Biochemist: The target is a glycosyltransferase family 2 protein from Microbacteriaceae.

Target sequence: MQPRVTAILVAHEGAQFLDRTLQALAAQTRRPDQVVAVDLGSRDGSAALLAAADPTRMVQAPARMTFGQAVDQAVRVIPAPEGDHELLWLLSADNAPAPDALERLLAAIEASPSVAVAGPKLMEWDHPGYIHELGTTLTTLGAAVPVVDVELDQAQYDDMSDVLGVAAGGMLVRHRLWDELGGFDEALPVIDDALDLCVRARLAGHRVVVVPAARVASAGDAAPGKA

Starting minibinder: HRPQPTLDQVIARARQEAAKAKAAGKTDEYELLSRMLAWFLRKKAEGYTGIKGLAKAIMADPSLSGEFKRKLLYFTAWVDAQ

Predicted complex (target, then binder):
């Protein structure tokens, strides 16, 4: 079965980022099959920018929702998955993918049925030669830390694959797995939601991988509406 | 792709980390690791052998606080990542 990708783009007060992100999404060498845009009560023109990009579906949701709750709103307006070939690609307003990012993420998921989550190399928004984040892990007592933090990209991590977690921004995840796990845990008020999902996926026997060849620019904590 | 750890391997690592915490005088860490170790040993006695079954048991146990469930899951995941 050919893969079917639903990109879910969540924005809250994202007008300063959306022109670049929407252009990047439109320029993918492998385009998503659907785009669901979720506006989280923005007052800065984000909703108008999203609507002008002509998404497959547009969802309006309250400003106080987390990223994971916004993704769930998008999932509610698309059909239930028909198989493991159906994928969700999660993006915030400040996640501008390189032209081949989706193509590279898909190649990793399609290479092995056991891979249920693939995450990109996140690059600094304003410094394209610098890694923003590549993978996340836990300390012994359960604190989330990046595997690779901000540093100059010299391809030194390009052989990385299996990790404990990946960031929410740019994550490609099997739709069936999202449903099986119930998405991000709403009871985690200050914990890394994406790492928790990835932990639950791994303990259920799925692989979680980074795909260093797939690059996505990220502004990180500077973006409004991030958890 | 390497196989996931067994429950015996999780138990062995919990003993090692508890011993390290005790030697370092980290009383709160030692007590937490000891509670986790006791829970893992009980599951071994109940016949659990692998971490998929263990993870389901953690999530399903109504007697565990949400915080302690997360500590058990995250320690198990940390061992899986080593």
């Amino acid at each position: 079965m050919q893969p079917r990708v639903t990109a879910i783009l969540v924005a809250h007060e994202g007008a300063q980022f959306l022109d670049r992100t929407l252009q990047a999404l439109a320029a993918q060498t492998r385009r998503p099959d659907q785009v669901v845009a979720v506006d989280l009560g923005s007052r800065d023109g984000s909703a108008a920018l999203l609507a002008a990009a002509d998404p497959t579906r547009m969802v309006q949701a309250p400003a106080r929702m987390t990223f994971g709750q916004a993704v769930d709103q998008a999932v509610r307006v698309i059909p239930a998955p028909e198989g493991d070939h159906e994928l969700l690609w999660l993006l915030s307003a400040d996640n501008a993918p390189a032209p081949d990012a989706l193509e590279r993420l898909l190649a990793a998921i399609e290479a092995s049925p056991s891979v249920a989550v693939a995450g990109p190399k996140l690059m600094e928004w304003d410094h394209p030669g610098y890694i923003h984040e590549l993978g996340t892990t836990l300390t012994t007592l359960g604190a989330a830390v990046p595997v690779v933090d901000v540093e100059l990209d010299q391809a030194q991590y390009d052989d990385m694959s299996d990790v404990l977690g990946v960031a929410a921004g740019g994550m490609l995840v099997r739709h069936r797995l999202w449903d099986e796990l119930g998405g991000f845990d709403e009871a985690l008020p200050v914990i890394d939601d994406a790492l928790d999902l990835c932990v639950r996926a791994r303990l259920a026997g799925h692989r979680v991988v980074v795909v260093p060849a797939a690059r996505v620019a990220s502004a990180g904590d500077a973006a409004p509406g991030k958890a | 792709h390497r196989p996931q750890p067994t429950l015996d391997q999780v138990i062995a690592r919990a003993r090692q980390e508890a011993a390290k915490a005790k030697a370092a005088g980290k009383t709160d860490e030692y007590e937490l690791l000891s509670r986790m170790l006791a829970w893992f040993l009980r599951k071994k006695a109940e016949g659990y052998t692998g971490i998929k079954g263990l993870a389901k048991a953690i999530m399903a146990d109504p007697s565990l606080s949400g915080e302690f469930k997360r500590k058990l899951l995250y320690f198990t995941a940390w061992v899986d990542a080593q």

Structural biologist: All structures here, and all verdicts on whether an edit strengthens, weakens or maintains binding, come from computation rather than measurement.

Biochemist: What does M to L at binder position 36 do? This helix 2 methionine has no steady target contact.

Structural biologist: It is predicted to be neutral and is not kept. Leucine also makes no steady contact, and losing the binder's H1 hydrogen bond to target R207 and K52 contact with target G205 appears to cost little.

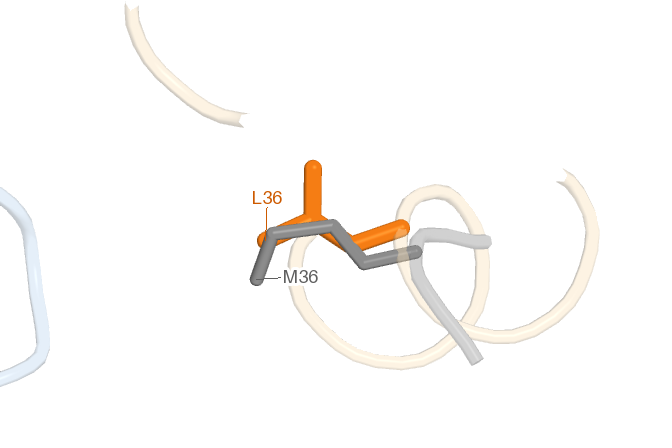
M to L at position 36, with the old side chain gray, the new one orange, and no target residues (blue in other close-ups) near enough to draw. The close-ups each come from a single predicted structure, whose polar contacts are dashed; some don't hold up in repeat predictions, and the text doesn't count them.

Biochemist: Next come P to V at position 5, D to S at 8, A to R at 45 and E to Y at 67. None of the old residues steadily touches the target.

Structural biologist: The set is predicted to be beneficial and becomes the parent sequence. Binder Y67 grazes target P189, Q4 and I51 engage target L203, and R70 meets target V190, although the same H1 and K52 contacts disappear. No single edit can take the credit.

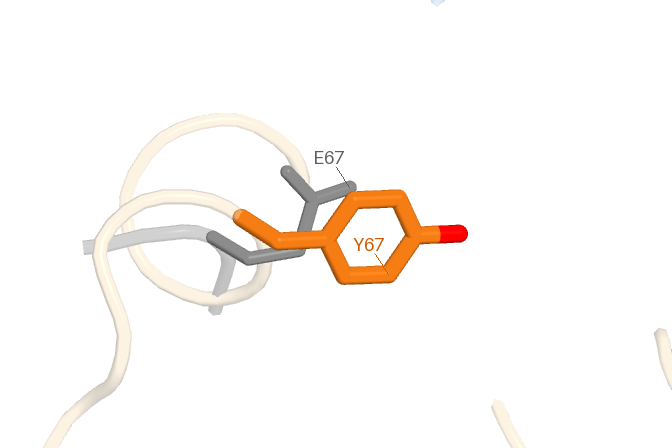
E to Y at position 67, with no target residue in range.

Biochemist: What about L to R at position 32, L to M at 33, L to I at 73 and A to G at 77? The first pair lie by target L141, the second against target L203, with A77 also reaching target V199.

Structural biologist: This is computed to be strongly unfavorable, and no reliable complex emerges. Charge beside a leucine and glycine within a helix are plausible liabilities, but their effects cannot be separated.

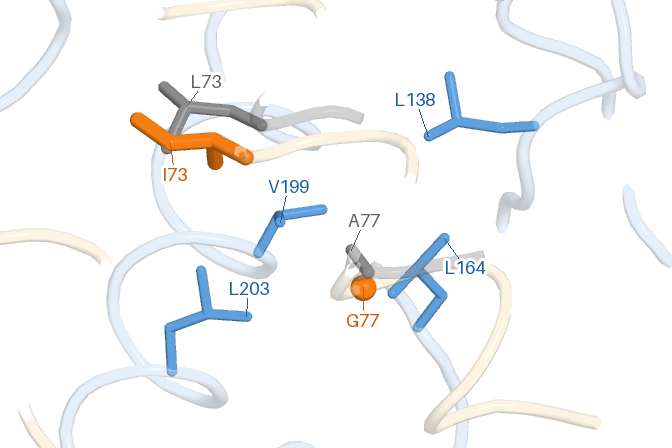
A to G at position 77 and L to I at 73, with target L138, L164, V199 and L203.

Biochemist: And E to V at position 29, where the helix 2 glutamate rests against target L141?

Structural biologist: That is predicted to be highly damaging. Valine keeps the contact, but binder L33 leaves target L141 and R70 leaves target V190. Perhaps a branched, nonpolar residue here unsettles the helix.

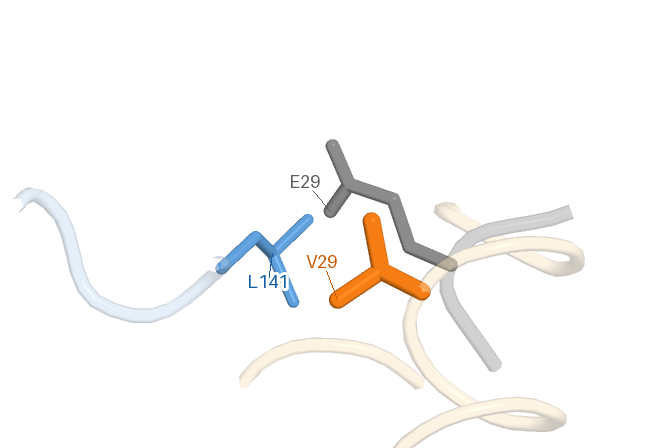
E to V at position 29, beside target L141.

Biochemist: Binder Q4, in the N-terminal loop, hydrogen bonds to the backbone of target R202 and L203. How does Q to V at position 4 fare?

Structural biologist: It is predicted to be deleterious. Valine makes no steady contact, and binder R70 slips off target V190. A side chain unable to hydrogen bond probably leaves the loop unanchored.

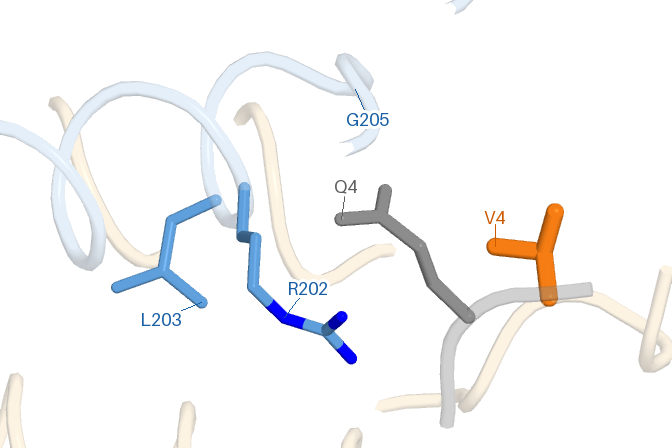
Q to V at position 4, with target R202, L203 and G205.

Biochemist: What about Q to D at position 4, replacing that same backbone-bonding glutamine?

Structural biologist: The edit is computed to be unfavorable. Aspartate holds no steady contact, binder H1 leaves target R207, and binder R2 approaches the like-charged target R202. Polarity alone seems insufficient, as aspartate lacks glutamine's reach and hydrogen-bond donor.

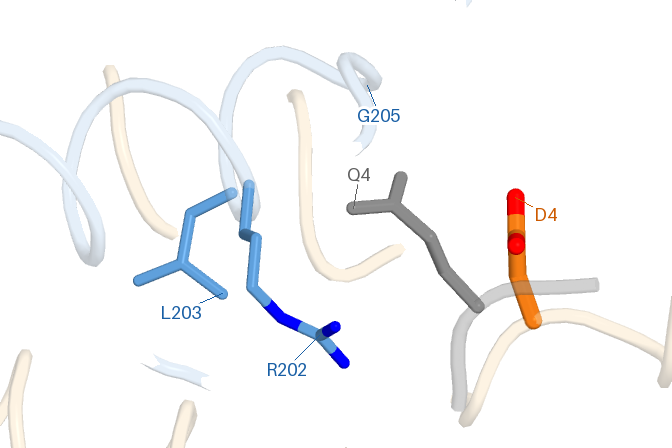
Q to D at position 4, with target R202, L203 and G205.

Biochemist: Consider E to K at position 17, E to L at 29, K to N at 52 and R to E at 70. The first three touch target T140, L141 and A204, respectively. Binder R70 forms salt bridges with target D185 and D196 and contacts target L188 and V190.

Structural biologist: Together they are predicted to be severely damaging, leaving no dependable binding mode. Glutamate facing the aspartates could be repelled, though any of the edits may contribute.

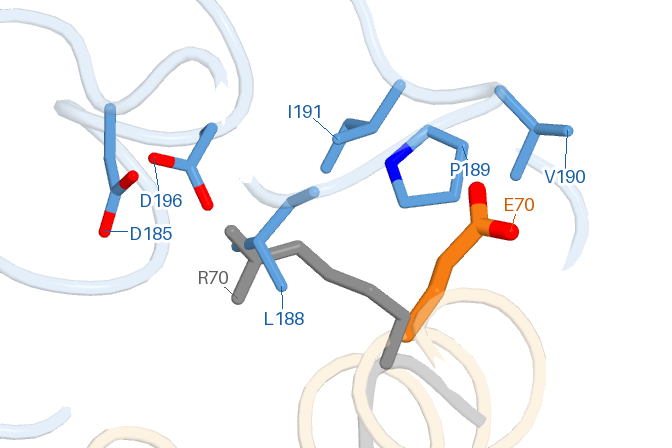
R to E at position 70, with target D185, L188, V190 and D196.

Biochemist: How about L to D at position 33? This helix 2 leucine lies against target L141.

Structural biologist: It is predicted to be strongly deleterious. Aspartate loses the contact, while binder Q4, E17 and R70 lose their hold on target L203, T140 and V190, respectively. A short, charged side chain probably cannot replace leucine's hydrophobic packing.

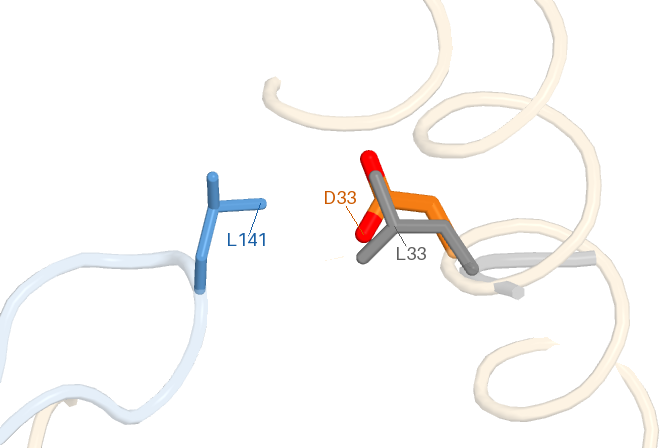
L to D at position 33, beside target L141.

Biochemist: And L to R at position 73, where helix 4 meets target L203?

Structural biologist: That is computed to be very unfavorable. Arginine keeps the contact and forms a salt bridge with target D196, but crowds the positive target R200. Binder Y74 loses its hydrogen bond to that aspartate, and A77 leaves target L203. The new ion pair apparently comes at the expense of better interactions.

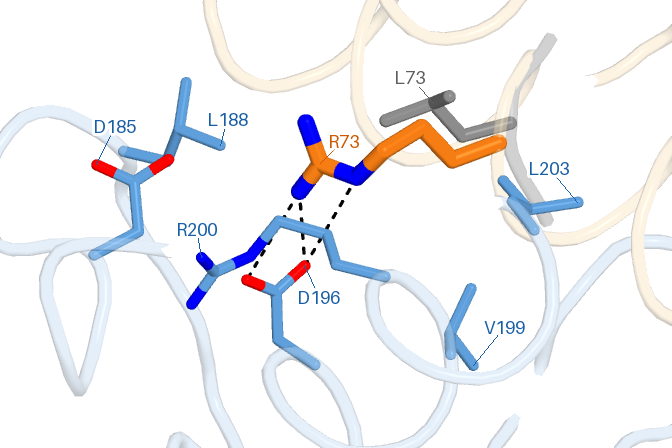
L to R at position 73, with target D196, V199, R200 and L203.

Biochemist: Take Q to R at position 4, E to I at 17, L to I at 73 and Y to F at 74. The first three engage the target's R202 and L203 backbone, T140, and L203, respectively. Binder Y74 nestles among target L138, G142, D196 and V199, hydrogen bonding to the aspartate.

Structural biologist: The combination is predicted to be highly deleterious, with no trustworthy placement. Phenylalanine lacks the hydroxyl for that bond, but this step does not isolate its cost.

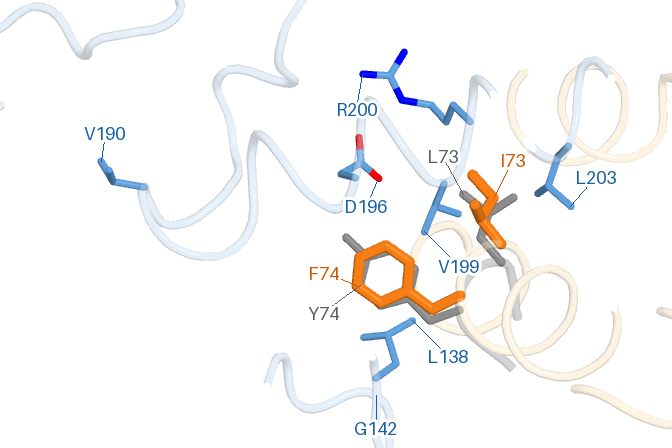
Y to F at position 74 and L to I at 73, with target L138, G142, D196, V199 and L203.

Biochemist: What of R to K at position 2, A to S at 14, Y to D at 67 and F to E at 68? Of these, only Y67 brushes the target, at P189.

Structural biologist: They are predicted to be very damaging. None of the new residues makes steady contact. Binder W78 gains a hydrogen bond to the target L138 backbone, but Q4, E17 and L33 lose contacts. Swapping aromatics for acids might disturb the binder's own packing.

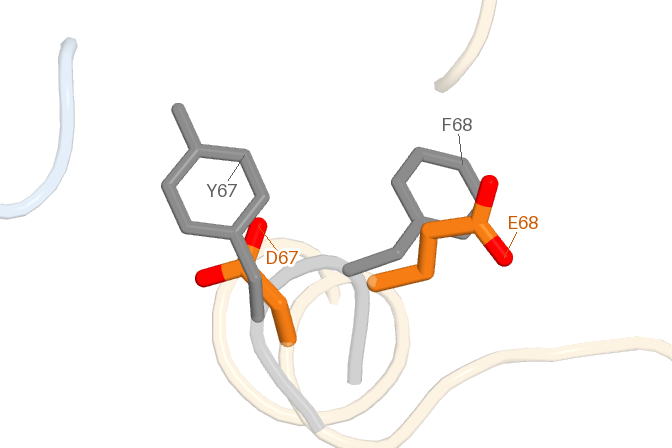
Y to D at position 67 and F to E at 68, with no target residue in range.

Biochemist: Back at the glutamate against target L141, what does E to D at position 29 give?

Structural biologist: It is predicted to be advantageous and joins the parent sequence. Aspartate touches the same leucine, so the contacts don't explain the gain. Given the valine result, a short acid may suit this spot.

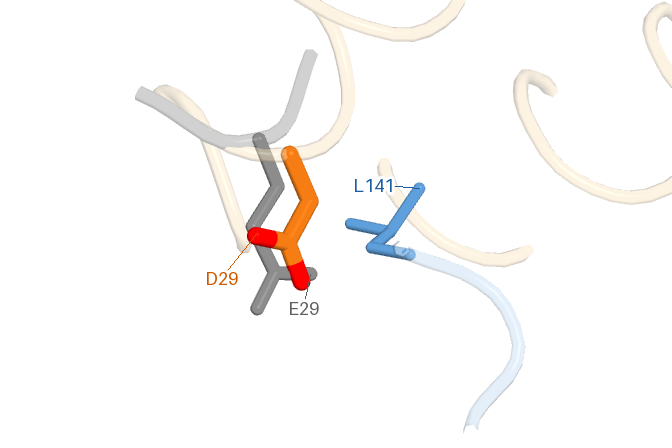
E to D at position 29, beside target L141.

Biochemist: And W to Y at position 39, a helix 2 residue without steady target contact?

Structural biologist: This is computed to be favorable and is carried forward. Tyrosine also stays off the target, while binder I51 loosens from target L203 and R70 loses its salt bridges. The contacts offer no explanation, so the effect may lie within the binder.

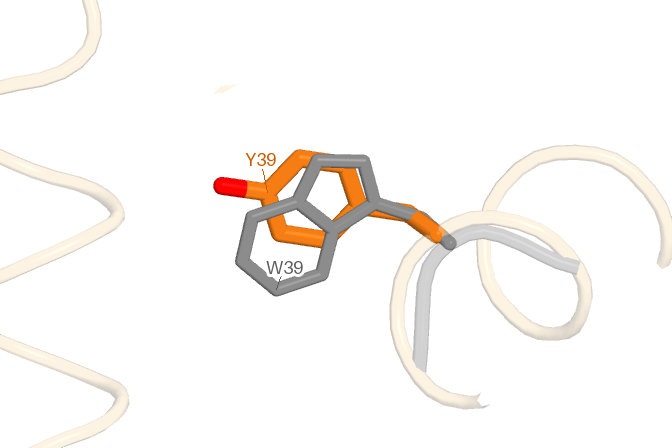
W to Y at position 39, with no target residue in range.

Biochemist: In helix 3, binder K52 leans on target A204. How does K to L at position 52 do?

Structural biologist: It is predicted to be deleterious, although leucine preserves the contact. Lysine's charged tip may better suit a partly exposed site.

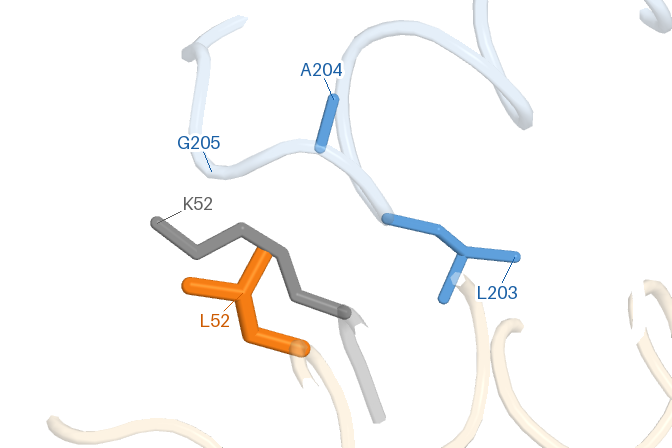
K to L at position 52, with target L203, A204 and G205.

Biochemist: What about A to L at position 55, which sits against target L203?

Structural biologist: The edit is computed to be unfavorable. Leucine additionally reaches target A204, and binder R70 regains its salt bridges while nearing the like-charged target R200. Extra bulk may shift how the helices sit, so more contact need not help.

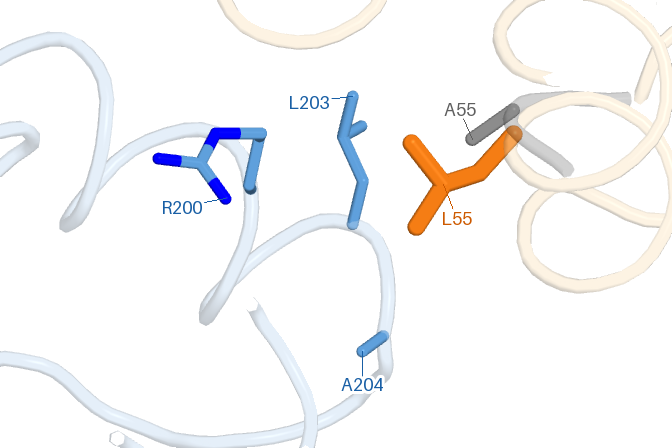
A to L at position 55, with target R200, L203 and A204.

Biochemist: Consider I to E at position 51, K to E at 71, F to L at 75 and T to K at 76. Binder I51 grazes target L203, T76 rests on it, F75 contacts target T140, and K71 hydrogen bonds to the target L141 backbone.

Structural biologist: These are predicted to be severely deleterious, and no convincing complex forms. Charges beside the target's L203 and the loss of lysine's donor are both possible causes.

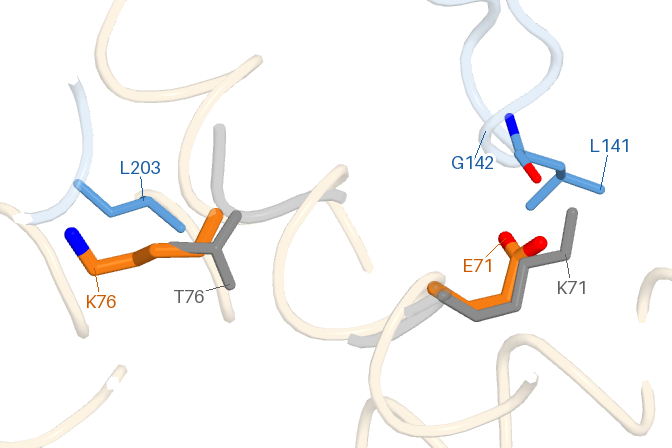
K to E at position 71 and T to K at 76, overlaid on the parent's pose, with target L141, G142 and L203.

Biochemist: And K to R at position 71 alone, at that hydrogen bond to the target L141 backbone?

Structural biologist: It is predicted to be damaging. Arginine keeps the bond, but binder F75 comes away from target T140. The broader guanidinium group may fit less well.

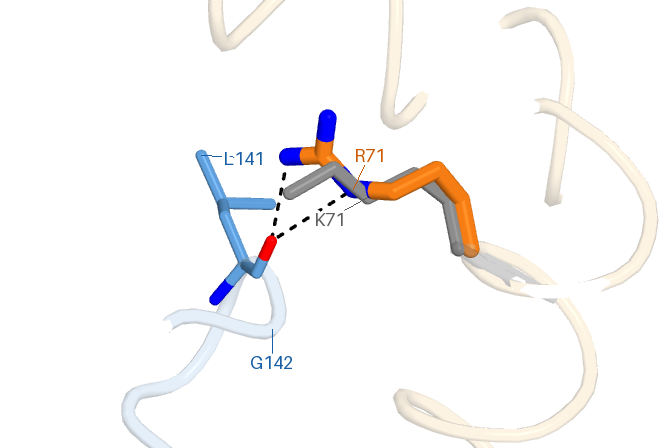
K to R at position 71, with target L141 and G142.

Biochemist: What about I to M at position 51, A to E at 55, F to K at 75 and A to M at 81? The first two lie by target L203, the others against target T140 and L164, respectively.

Structural biologist: The set is computed to be strongly unfavorable, with no reliable docking. Added charge or bulk at these packing sites could be responsible.

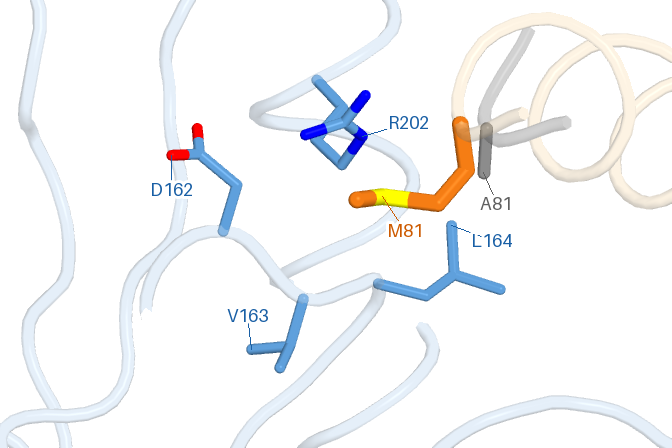
A to M at position 81, with target D162, V163, L164 and R202.

Biochemist: Which design comes out best?

Structural biologist: The one carrying V5, S8, D29, Y39, R45 and Y67. It has a confidently modelled interface and is predicted to be far better than the start.

Its sequence: HRPQVTLSQVIARARQEAAKAKAAGKTDDYELLSRMLAYFLRKKREGYTGIKGLAKAIMADPSLSGYFKRKLLYFTAWVDAQ

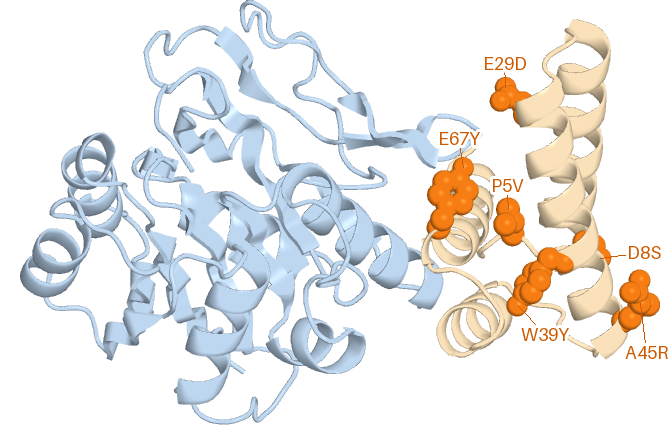
The final complex, with the target pale blue, the binder pale orange and side chains that differ from the start as orange spheres.

Biochemist: So what does this target want from a binder?

Structural biologist: The predictions favor a largely nonpolar helix 4 face, with binder L73, T76 and A77 against target L203, F75 and W78 on target T140, and A81 on target L164. Binder Y74 combines ring packing with a hydrogen bond to target D196, and D80 pairs with target R202. Many of these roles rest on modelled contacts rather than isolated edits.

Around that face, they favor the binder's glutamine at 4 and lysine at 71 for bonds to the target backbone, lysine at 52 and a small residue at 55. Target L141 is best met by leucine at binder position 33 and aspartate at 29, and tyrosine beats tryptophan at 39, away from the interface. They disfavor valine at 29, an acid at 33, arginine at 71 or 73, and extra bulk or salt bridges gained at the cost of the existing fit.